# An antibody Fv against a Limnohabitans zinc/iron-chelating domain protein

A phenylalanine flanked by two glycines marks the binding site on this target, a zinc/iron-chelating domain-containing protein from an unclassified Limnohabitans. All structures and effects on binding here are computed, not measured.

Target, possibly one domain of the protein: MLFDHCAECQSCCHVDAGFGTLEITLTKDEATVHKQLCIEDRCTHLGNQGCQLGDEKPLSCKLYPLSFDHQANQYYFDAACPLLPEYKRQLKNPNSEAAMHLKQMDHLLTQLIDTDKDFLKRNREVDLDFFELTPISTPTYLKNKS

Starting Fv: VH: EVQLQQSGPVLVKPGASVKISCKASGYTFIDYFMHWVRQSNGKSLEWIGRIFTRSGAISYKHNFKDKASLTVDKSSSTAYMELHSLTSEDSAVYYCARGAGDYWGQGTTLTVSS VL: QAVVTQESALTTSPGETVTLTCRSSTGAIGDSQYANWVQEKPDHLFTGLIAGRDKLIPGVPARFSGSLIGDKAALTITGAQTEDEAIYFCALAQKEQLVFGGGTKLTVL

Modelled complex:
């Protein structure tokens, strides 16, 4: 499975020494529960078996390693993430795990254009500040629905 | 105490490849990024890239992307940098460093000479 | 790609306070750019001093401190000692990249 390596990988939950603090961007609804989440070296919710929040993890954590530019309607990927080659390979199949992940994220993010555009803006700013982003080609099966 | 022990000096001919090792001790190897840096002729430092030792996630400086290959061996707590297609311009002292330079290896002198 | 600028040389005396600065060509240090400070002594001996703005590396003397001054990062040595004569590099972390400055040669007379 594409994300089976989260417990082993843990790249999204660690910040390199000397590289500052990663803010985990929260939607308005998430902010009523979490208040503020920041990672200085490793996320406090990271356990031996991956993220302890499970289905309760913030949308920005579910989206990673993807990043979304809502103004350009363009998806990006963290170039350092080792999942990139397999994610791109899987996107060619609209029934793959990667295709389903992207469709789910696009659905949620599209709703936020109307309900929480501030999240889209703030999350984009964090991603641009912390990651080297490379664009990924939007699949045709996603373009026809948006 | 944190220690980073690098492999010894290397003398090679142009066109060769070389693999430099960096063995870490005194801390949990897979919790930290390892960086690679070089210094030519006692001048400024050039960052080459970094690897997250747990995942193998890598970032390179653009001009080193085809010159260097970073790997790790978690079982021996050792980071590696392989340098390809060497020229005399690659002659330098090469360092591993934990994080953005909180602990440094002793350096590995690479001499590329015909 | 940032250019990191440091003073090429500074001179101080034992007991004096001296401040070294680090400037980024792409913006203020401290917003999305983080300065790290490293000392080079003779025979290529590199020692980390300050991580990520102001975090003192364990074992480093308390006379060393990191801070922000306007748009620049600063390394301050309060009560310089003769063994502080060295070259000091600023390493600027941004995104997943690191960029070194040219280094400041500190002379303690």
């Amino acid at each position: 499975m594409l994300f089976d390596h989260c417990a082993e990988c843990q790249s999204c939950c660690h910040v390199d020494a000397g590289f500052g603090t990663l803010e985990i961007t929260l939607t308005k609804d998430e902010a009523t529960v979490h208040k503020q989440l920041c990672i200085e070296d490793r996320c406090t919710h990271l356990g031996n078996q991956g993220c302890q929040l499970g289905d309760e993890k913030p949308l920005s954590c579910k989206l990673y390693p993807l990043s979304f530019d809502h103004q350009a309607n363009q998806y990006y990927f963290d170039a350092a993430c080792p999942l990139l080659p397999e994610y791109k390979r899987q996107l060619k199949n609209p029934n793959s795990e990667a295709a389903m992940h992207l469709k789910q994220m696009d659905h949620l993010l599209t709703q936020l254009i109307d309900t929480d555009k501030d999240f889209l803006k703030r999350n984009r700013e964090v991603d641009l500040d912390f990651f080297e982003l490379t664009p990924i080609s939007t699949p045709t099966y996603l373009k026809n629905k948006s | 105490e944190v220690q980073l022990q690098q492999s010894g000096p290397v003398l090679v001919k142009p066109g060769a490849s070389v693999k430099i090792s960096c063995k870490a001790s005194g801390y949990t190897f897979i919790d930290y990024f390892m960086h690679w840096v070089r210094q030519s002729n006692g001048k400024s430092l050039e960052w080459i890239g970094r690897i997250f030792t747990r995942s193998g996630a890598i970032s390179y400086k653009h001009n080193f992307k085809d010159k260097a290959s970073l790997t790790v061996d978690k079982s021996s707590s050792t980071a590696y940098m392989e340098l390809h297609s060497l020229t005399s311009e690659d002659s330098a002292v090469y360092y591993c460093a934990r994080g953005a330079g909180d602990y440094w290896g002793q350096g590995t002198t690479l001499t590329v000479s015909s | 790609q940032a250019v990191v600028t440091q003073e090429s040389a500074l001179t101080t005396s034992p007991g004096e306070t001296v401040t070294l600065t680090c400037r980024s060509s792409t913006g203020a240090i401290g917003d999305s750019q983080y300065a790290n400070w490293v000392q080079e002594k003779p025979d290529h001996l590199f020692t980390g001093l300050i991580a990520g703005r102001d975090k003192l590396i364990p074992g480093v003397p308390a006379r060393f401190s990191g801070s922000l001054i306007g748009d620049k990062a600063a390394l301050t040595i309060t009560g310089a000692q003769t063994e502080d004569e060295a070259i000091y590099f600023c390493a600027l972390a941004q995104k997943e990249q690191l960029v070194f400055g040219g280094g400041t040669k500190l002379t303690v007379l």

Binder residues are marked HC (heavy chain) or LC (light chain) and numbered sequentially along each chain; unmarked residues are the target's. That phenylalanine, F19, lies in a loop running from D16 to G20 that both chains touch. Each trial is compared with the parent sequence, the best design up to that point.

## The heavy-chain loops

Q: HC F52, in CDR-H2, rests against S11 and H14. Should HC F52W go into the affinity-maturation round?

A: Yes; it is predicted to boost binding and enters the parent sequence. Tryptophan keeps both contacts and adds a hydrogen bond to the C9 backbone. Its ring NH, which phenylalanine lacks, probably explains the gain, though contacts around D16 also shift.

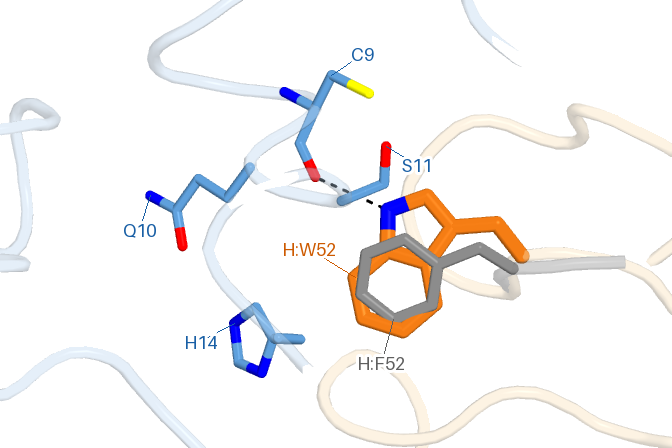
HC F52W beside C9, Q10, S11 and H14, with the old side chain gray, the new one orange and target residues blue. In every panel, a dashed line is a polar contact in that particular model; the description keeps to bonds found in a majority of the models.

Q: HC D102, in CDR-H3, has no lasting target contact. Would HC D102I tighten or loosen the grip?

A: Tighten it, the prediction says, and the change is kept. Isoleucine reaches A17, and HC H35 and HC A100 regain hydrogen bonds to D16 and A17. A nonpolar side chain plausibly suits the alanine, and removing a negative charge may help near an acidic site.

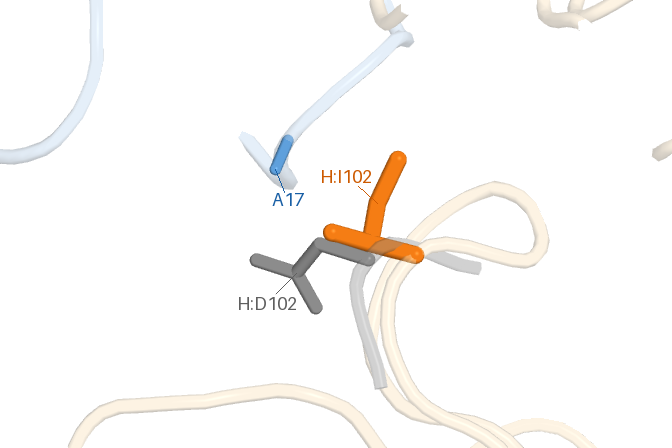
HC D102I beside A17.

## The light chain, from F19 to E132

Q: LC Y34, in CDR-L1, lies against F19 and G20, while LC E96, in CDR-L3, grazes F19 and E132. Do LC Y34H and LC E96N improve binding, or are they a liability?

A: They improve modelled binding, and both are carried forward. Histidine keeps tyrosine's contacts, asparagine brushes F19 and A80, and LC K95 loses its D129 contact and E132 salt bridge. Shedding an acid near E132 may help, but this trial cannot divide the credit.

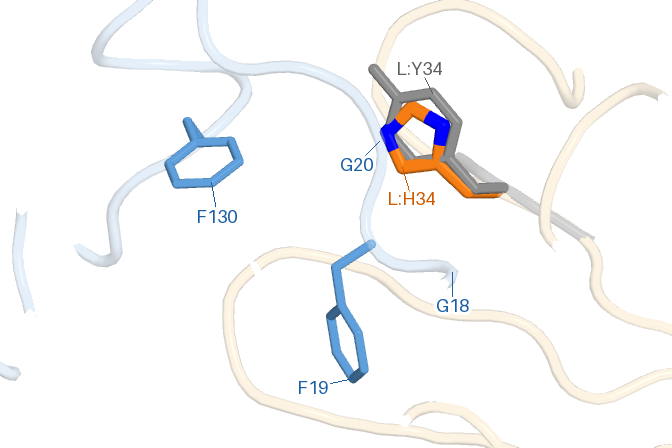
LC Y34H with G18, F19, G20 and F130.

Q: LC D31 skims D129, and LC K95 lies along F130, F131 and E132. Is LC D31G with LC K95R neutral for binding?

A: Yes, neutral in the prediction, so the parent sequence stands. Glycine makes no steady contact. Arginine keeps lysine's contacts and hydrogen-bonds to the L128 and F131 backbones, without evident benefit. Either long, basic side chain seems acceptable here.

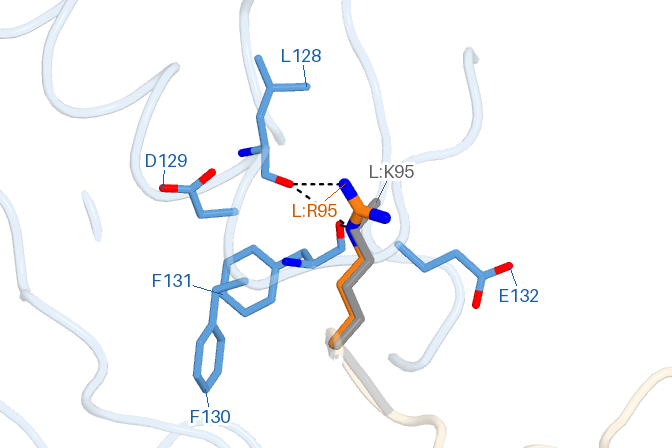
LC K95R along L128 to E132.

## Around the D16–G20 loop and E8

Q: HC A100 shares a backbone hydrogen bond with A17 and touches G18 and F19. HC G99 grazes the same loop, LC G52 grazes G18, and LC D31 skims D129. Weaker or stronger: the binder with HC G99A, HC A100Y, LC D31S and LC G52P?

A: Weaker, by prediction, and all are dropped. Proline meets G18 and serine has no steady contact, while both new HC residues only brush D16 and A17. The backbone bond is gone. Tyrosine may be too bulky for such a close approach, though no change is isolated.

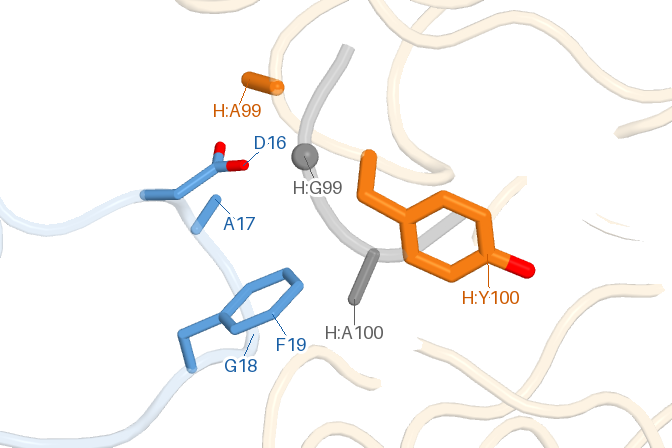
HC A100Y and HC G99A beside D16, A17, G18 and F19.

Q: HC R54 stretches across E8, C9 and Q10, hydrogen-bonding to Q10. Should HC R54H go into the maturation round?

A: No; it is expected to undermine binding and is left out. Histidine reaches only E8, bonding to its backbone, and contacts around D16 rearrange. The shorter side chain probably cannot cover the same stretch.

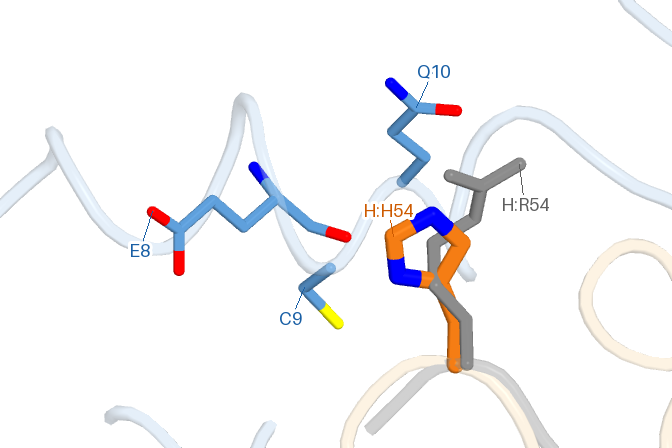
HC R54H beside E8, C9 and Q10.

Q: HC F33, in CDR-H1, sits against D16. Would HC F33I tighten or loosen the grip?

A: Loosen it, in the model, so phenylalanine stays. Isoleucine still touches D16, and the contacts do not explain the loss. A flat ring may fit better than a branched side chain.

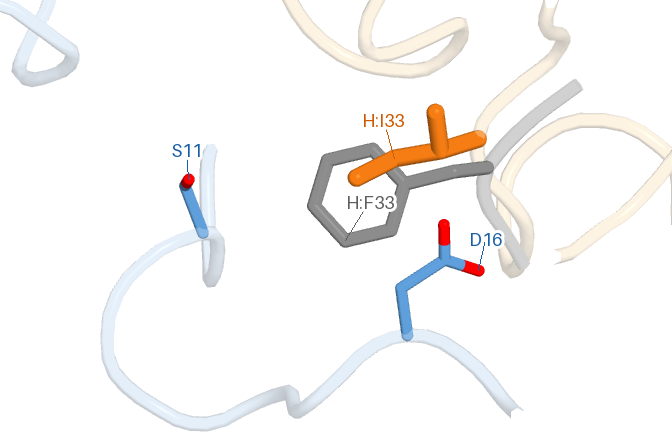
HC F33I with S11 and D16.

## CDR-H2 and the residues around F19

Q: HC W52 bonds to the C9 backbone and touches S11 and H14; LC H34 touches F19 and G20. Do HC W52F and LC H34Y improve binding, or are they a liability?

A: They are a large predicted liability and are discarded. Both rings keep their packing partners, but the C9 bond disappears. New heavy-chain contacts with D16 and S11 apparently do not compensate.

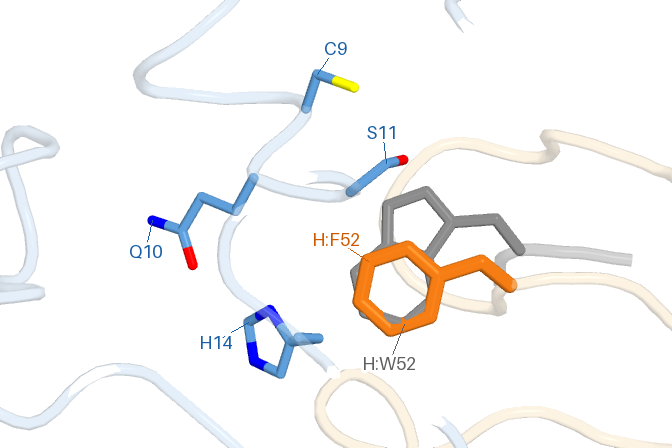
HC W52F beside C9, Q10, S11 and H14.

Q: HC D31 forms a salt bridge with R42, and LC A93 touches F19. Is HC D31E with LC A93P neutral for binding?

A: Yes, computed binding is about the same, and neither is adopted. Glutamate keeps the salt bridge and proline still meets F19, which may explain the tolerance. Nearby light-chain contacts with F19, D129 and F130 lapse, while LC K95 gains a bond to the L128 backbone.

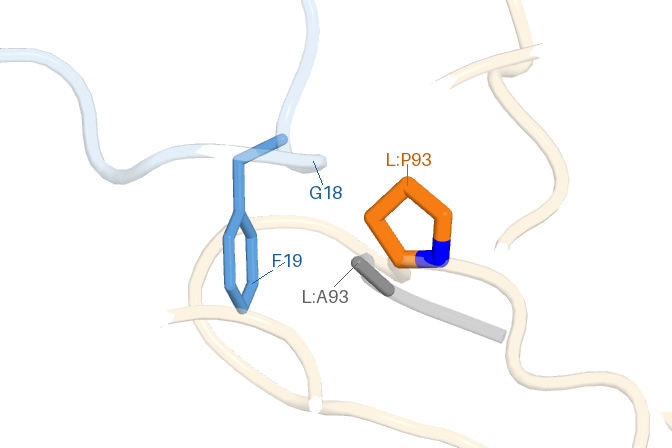
LC A93P beside G18 and F19.

Q: HC W52 contacts C9, S11 and H14. Weaker or stronger: the binder with HC W52F alone?

A: Weaker, as modelled, so tryptophan stays. Phenylalanine again covers S11 and H14 without the C9 hydrogen bond. The loss is smaller than when LC H34Y comes with it, suggesting that LC H34 contributes too, although its contacts do not show why.

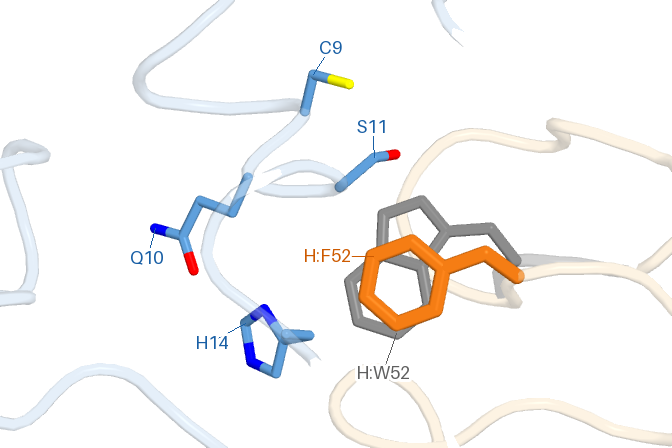
HC W52F with C9, Q10, S11 and H14.

Q: HC W52 hydrogen-bonds to C9 and HC R54 to Q10. Should HC W52F with HC R54I go into the maturation round?

A: No; the pair is predicted to undermine binding and is set aside. Both bonds vanish, and isoleucine touches only Q10. Since HC W52F is harmful alone, any added cost of the isoleucine is unclear.

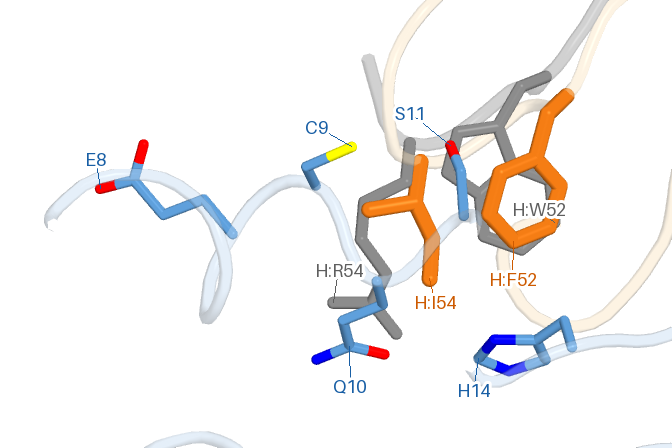
HC W52F and HC R54I beside E8 to S11 and H14.

Q: HC S55 touches C9, and LC H34 lies against F19 and G20. Would HC S55E with LC H34S tighten or loosen the grip?

A: The model expects them to loosen it, and neither is kept. Glutamate touches H5 and C9, while serine trades the ring's contacts for a hydrogen bond to the G18 backbone. Uncovering F19 could be responsible, as could adding an acid near E8.

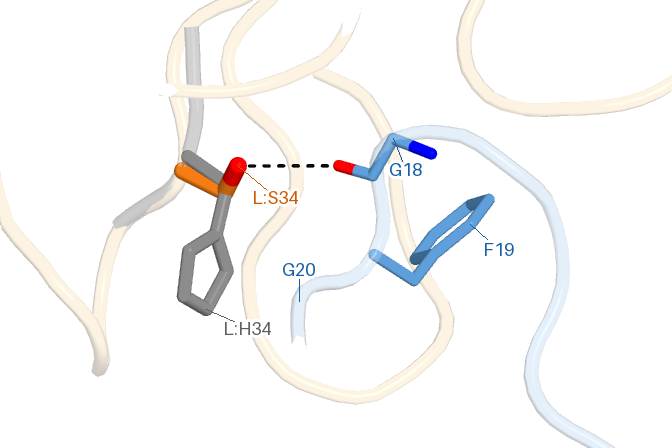
LC H34S beside G18, F19 and G20.

## Across both chains

Q: HC Y32 grazes D41, HC A100 and LC N36 bond to the A17 and G18 backbones respectively, and LC K95 lies along F130 to E132. Do HC Y32H, HC A100Q, LC N36R and LC K95I improve binding, or are they a liability?

A: They are a predicted liability and are dropped. The Fv adopts a different pose: histidine brushes D16 and D41, glutamine has no steady contact, arginine pairs with E132, and isoleucine meets A79 and L84. Losing both backbone bonds may unseat the loop, but no single change can be blamed.

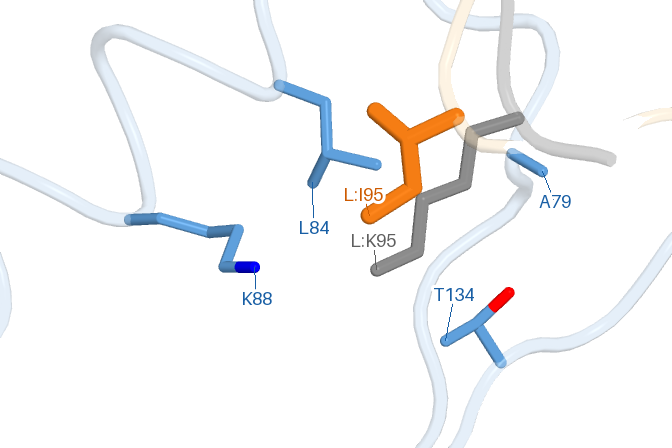
LC K95I with A79, L84, K88 and T134, the old binder laid onto the new pose.

Q: HC F33 touches D16, HC T53 has no steady contact, LC G52 grazes G18, and LC Q97 grazes F19 and E132. Are HC F33Y, HC T53P, LC G52S and LC Q97N together neutral for binding?

A: No, they are predicted to be beneficial, and all enter the parent sequence. Serine meets G18 and bonds to the G20 backbone; the other positions keep their contact patterns. E8 gains a backbone bond from HC R54 and a salt bridge from framework residue HC K74, and LC K95 bonds to the L128 backbone. Proline might steady CDR-H2, but the credit belongs to the group.

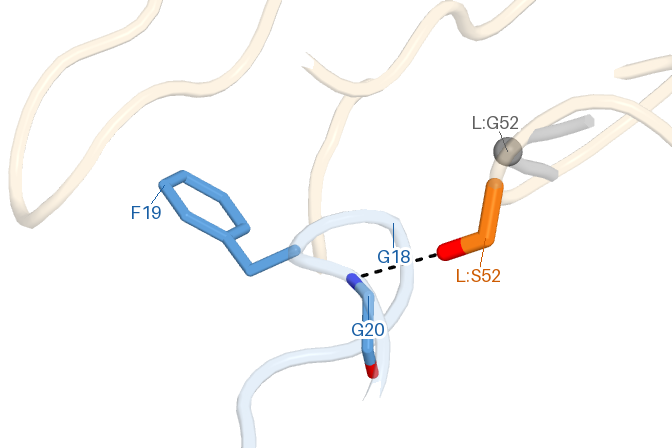
LC G52S beside G18, F19 and G20.

Q: LC S52, in CDR-L2, touches G18 and bonds to G20. Weaker or stronger: the binder with LC S52G?

A: Neither, by prediction, so serine remains. Glycine only brushes G18. The G20 bond therefore seems dispensable, and the preceding gain probably comes from the other changes.

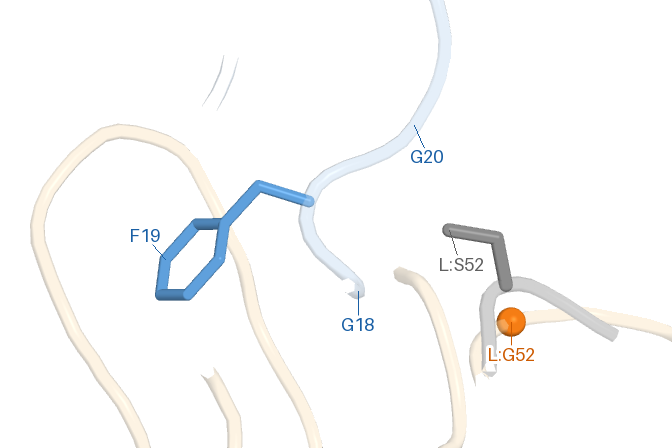
LC S52G beside G18, F19 and G20.

Q: HC Y32 grazes D41, LC H34 touches F19 and G20, LC K95 spans L128 to E132, and LC L98 touches F19. Should HC Y32N, LC H34Y, LC K95V and LC L98M go into the maturation round?

A: No; together they are expected to undermine binding and are left out. Asparagine and tyrosine keep the old contacts, but valine reaches only F130 and F131, and methionine loses F19. The salt bridges to R42 and E8 also go. Any of these losses could contribute, as could replacing LC H34.

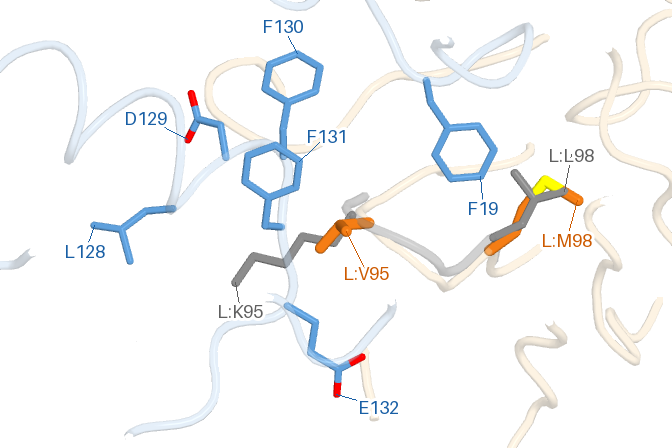
LC K95V and LC L98M with F19 and L128 to E132.

## What the target wants

The best design carries HC F33Y, HC F52W, HC T53P, HC D102I, LC Y34H, LC G52S, LC E96N and LC Q97N. It is predicted to bind far better than the starting Fv, with a confidently modelled interface.

Its sequence: VH: EVQLQQSGPVLVKPGASVKISCKASGYTFIDYYMHWVRQSNGKSLEWIGRIWPRSGAISYKHNFKDKASLTVDKSSSTAYMELHSLTSEDSAVYYCARGAGIYWGQGTTLTVSS VL: QAVVTQESALTTSPGETVTLTCRSSTGAIGDSQHANWVQEKPDHLFTGLIASRDKLIPGVPARFSGSLIGDKAALTITGAQTEDEAIYFCALAQKNNLVFGGGTKLTVL

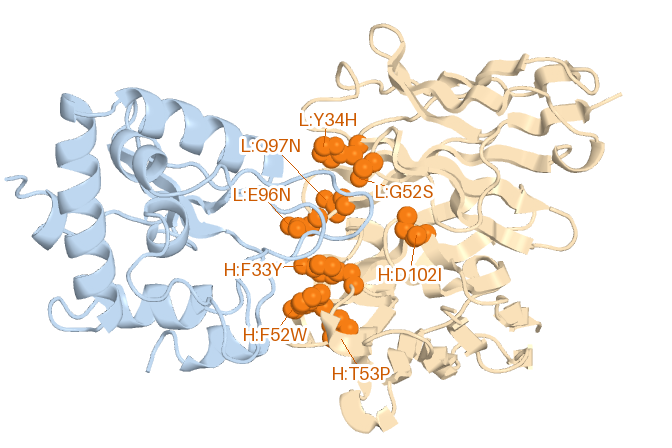
The final complex, target pale blue and binder pale orange, with side chains that differ from the start as orange spheres.

The predictions favor enclosing F19 with HC H35, HC R50, HC A100, LC H34, LC A93 and LC L98, while HC A100 and LC N36 hydrogen-bond to the loop's backbone. D16 takes a salt bridge from HC R50, a hydrogen bond from HC H35 and an aromatic ring at HC 33.

Along E8 to H14, they favor tryptophan at HC 52 and arginine at HC 54. Isoleucine is preferred to aspartate at HC 102, although its A17 contact does not persist in the final model. At the edges, an acid at HC 31 pairs with R42, a long basic side chain at LC 95 follows L128 to E132, and neutral LC N96 bonds to E132.

The predictions argue against phenylalanine at HC 52, histidine at HC 54 and isoleucine at HC 33. On evidence from combined changes, they also discourage bulk at HC 100, replacing LC H34, and branched nonpolar residues at LC 95. An extra hydrogen bond, as with LC R95 or LC S52, does not guarantee stronger predicted binding.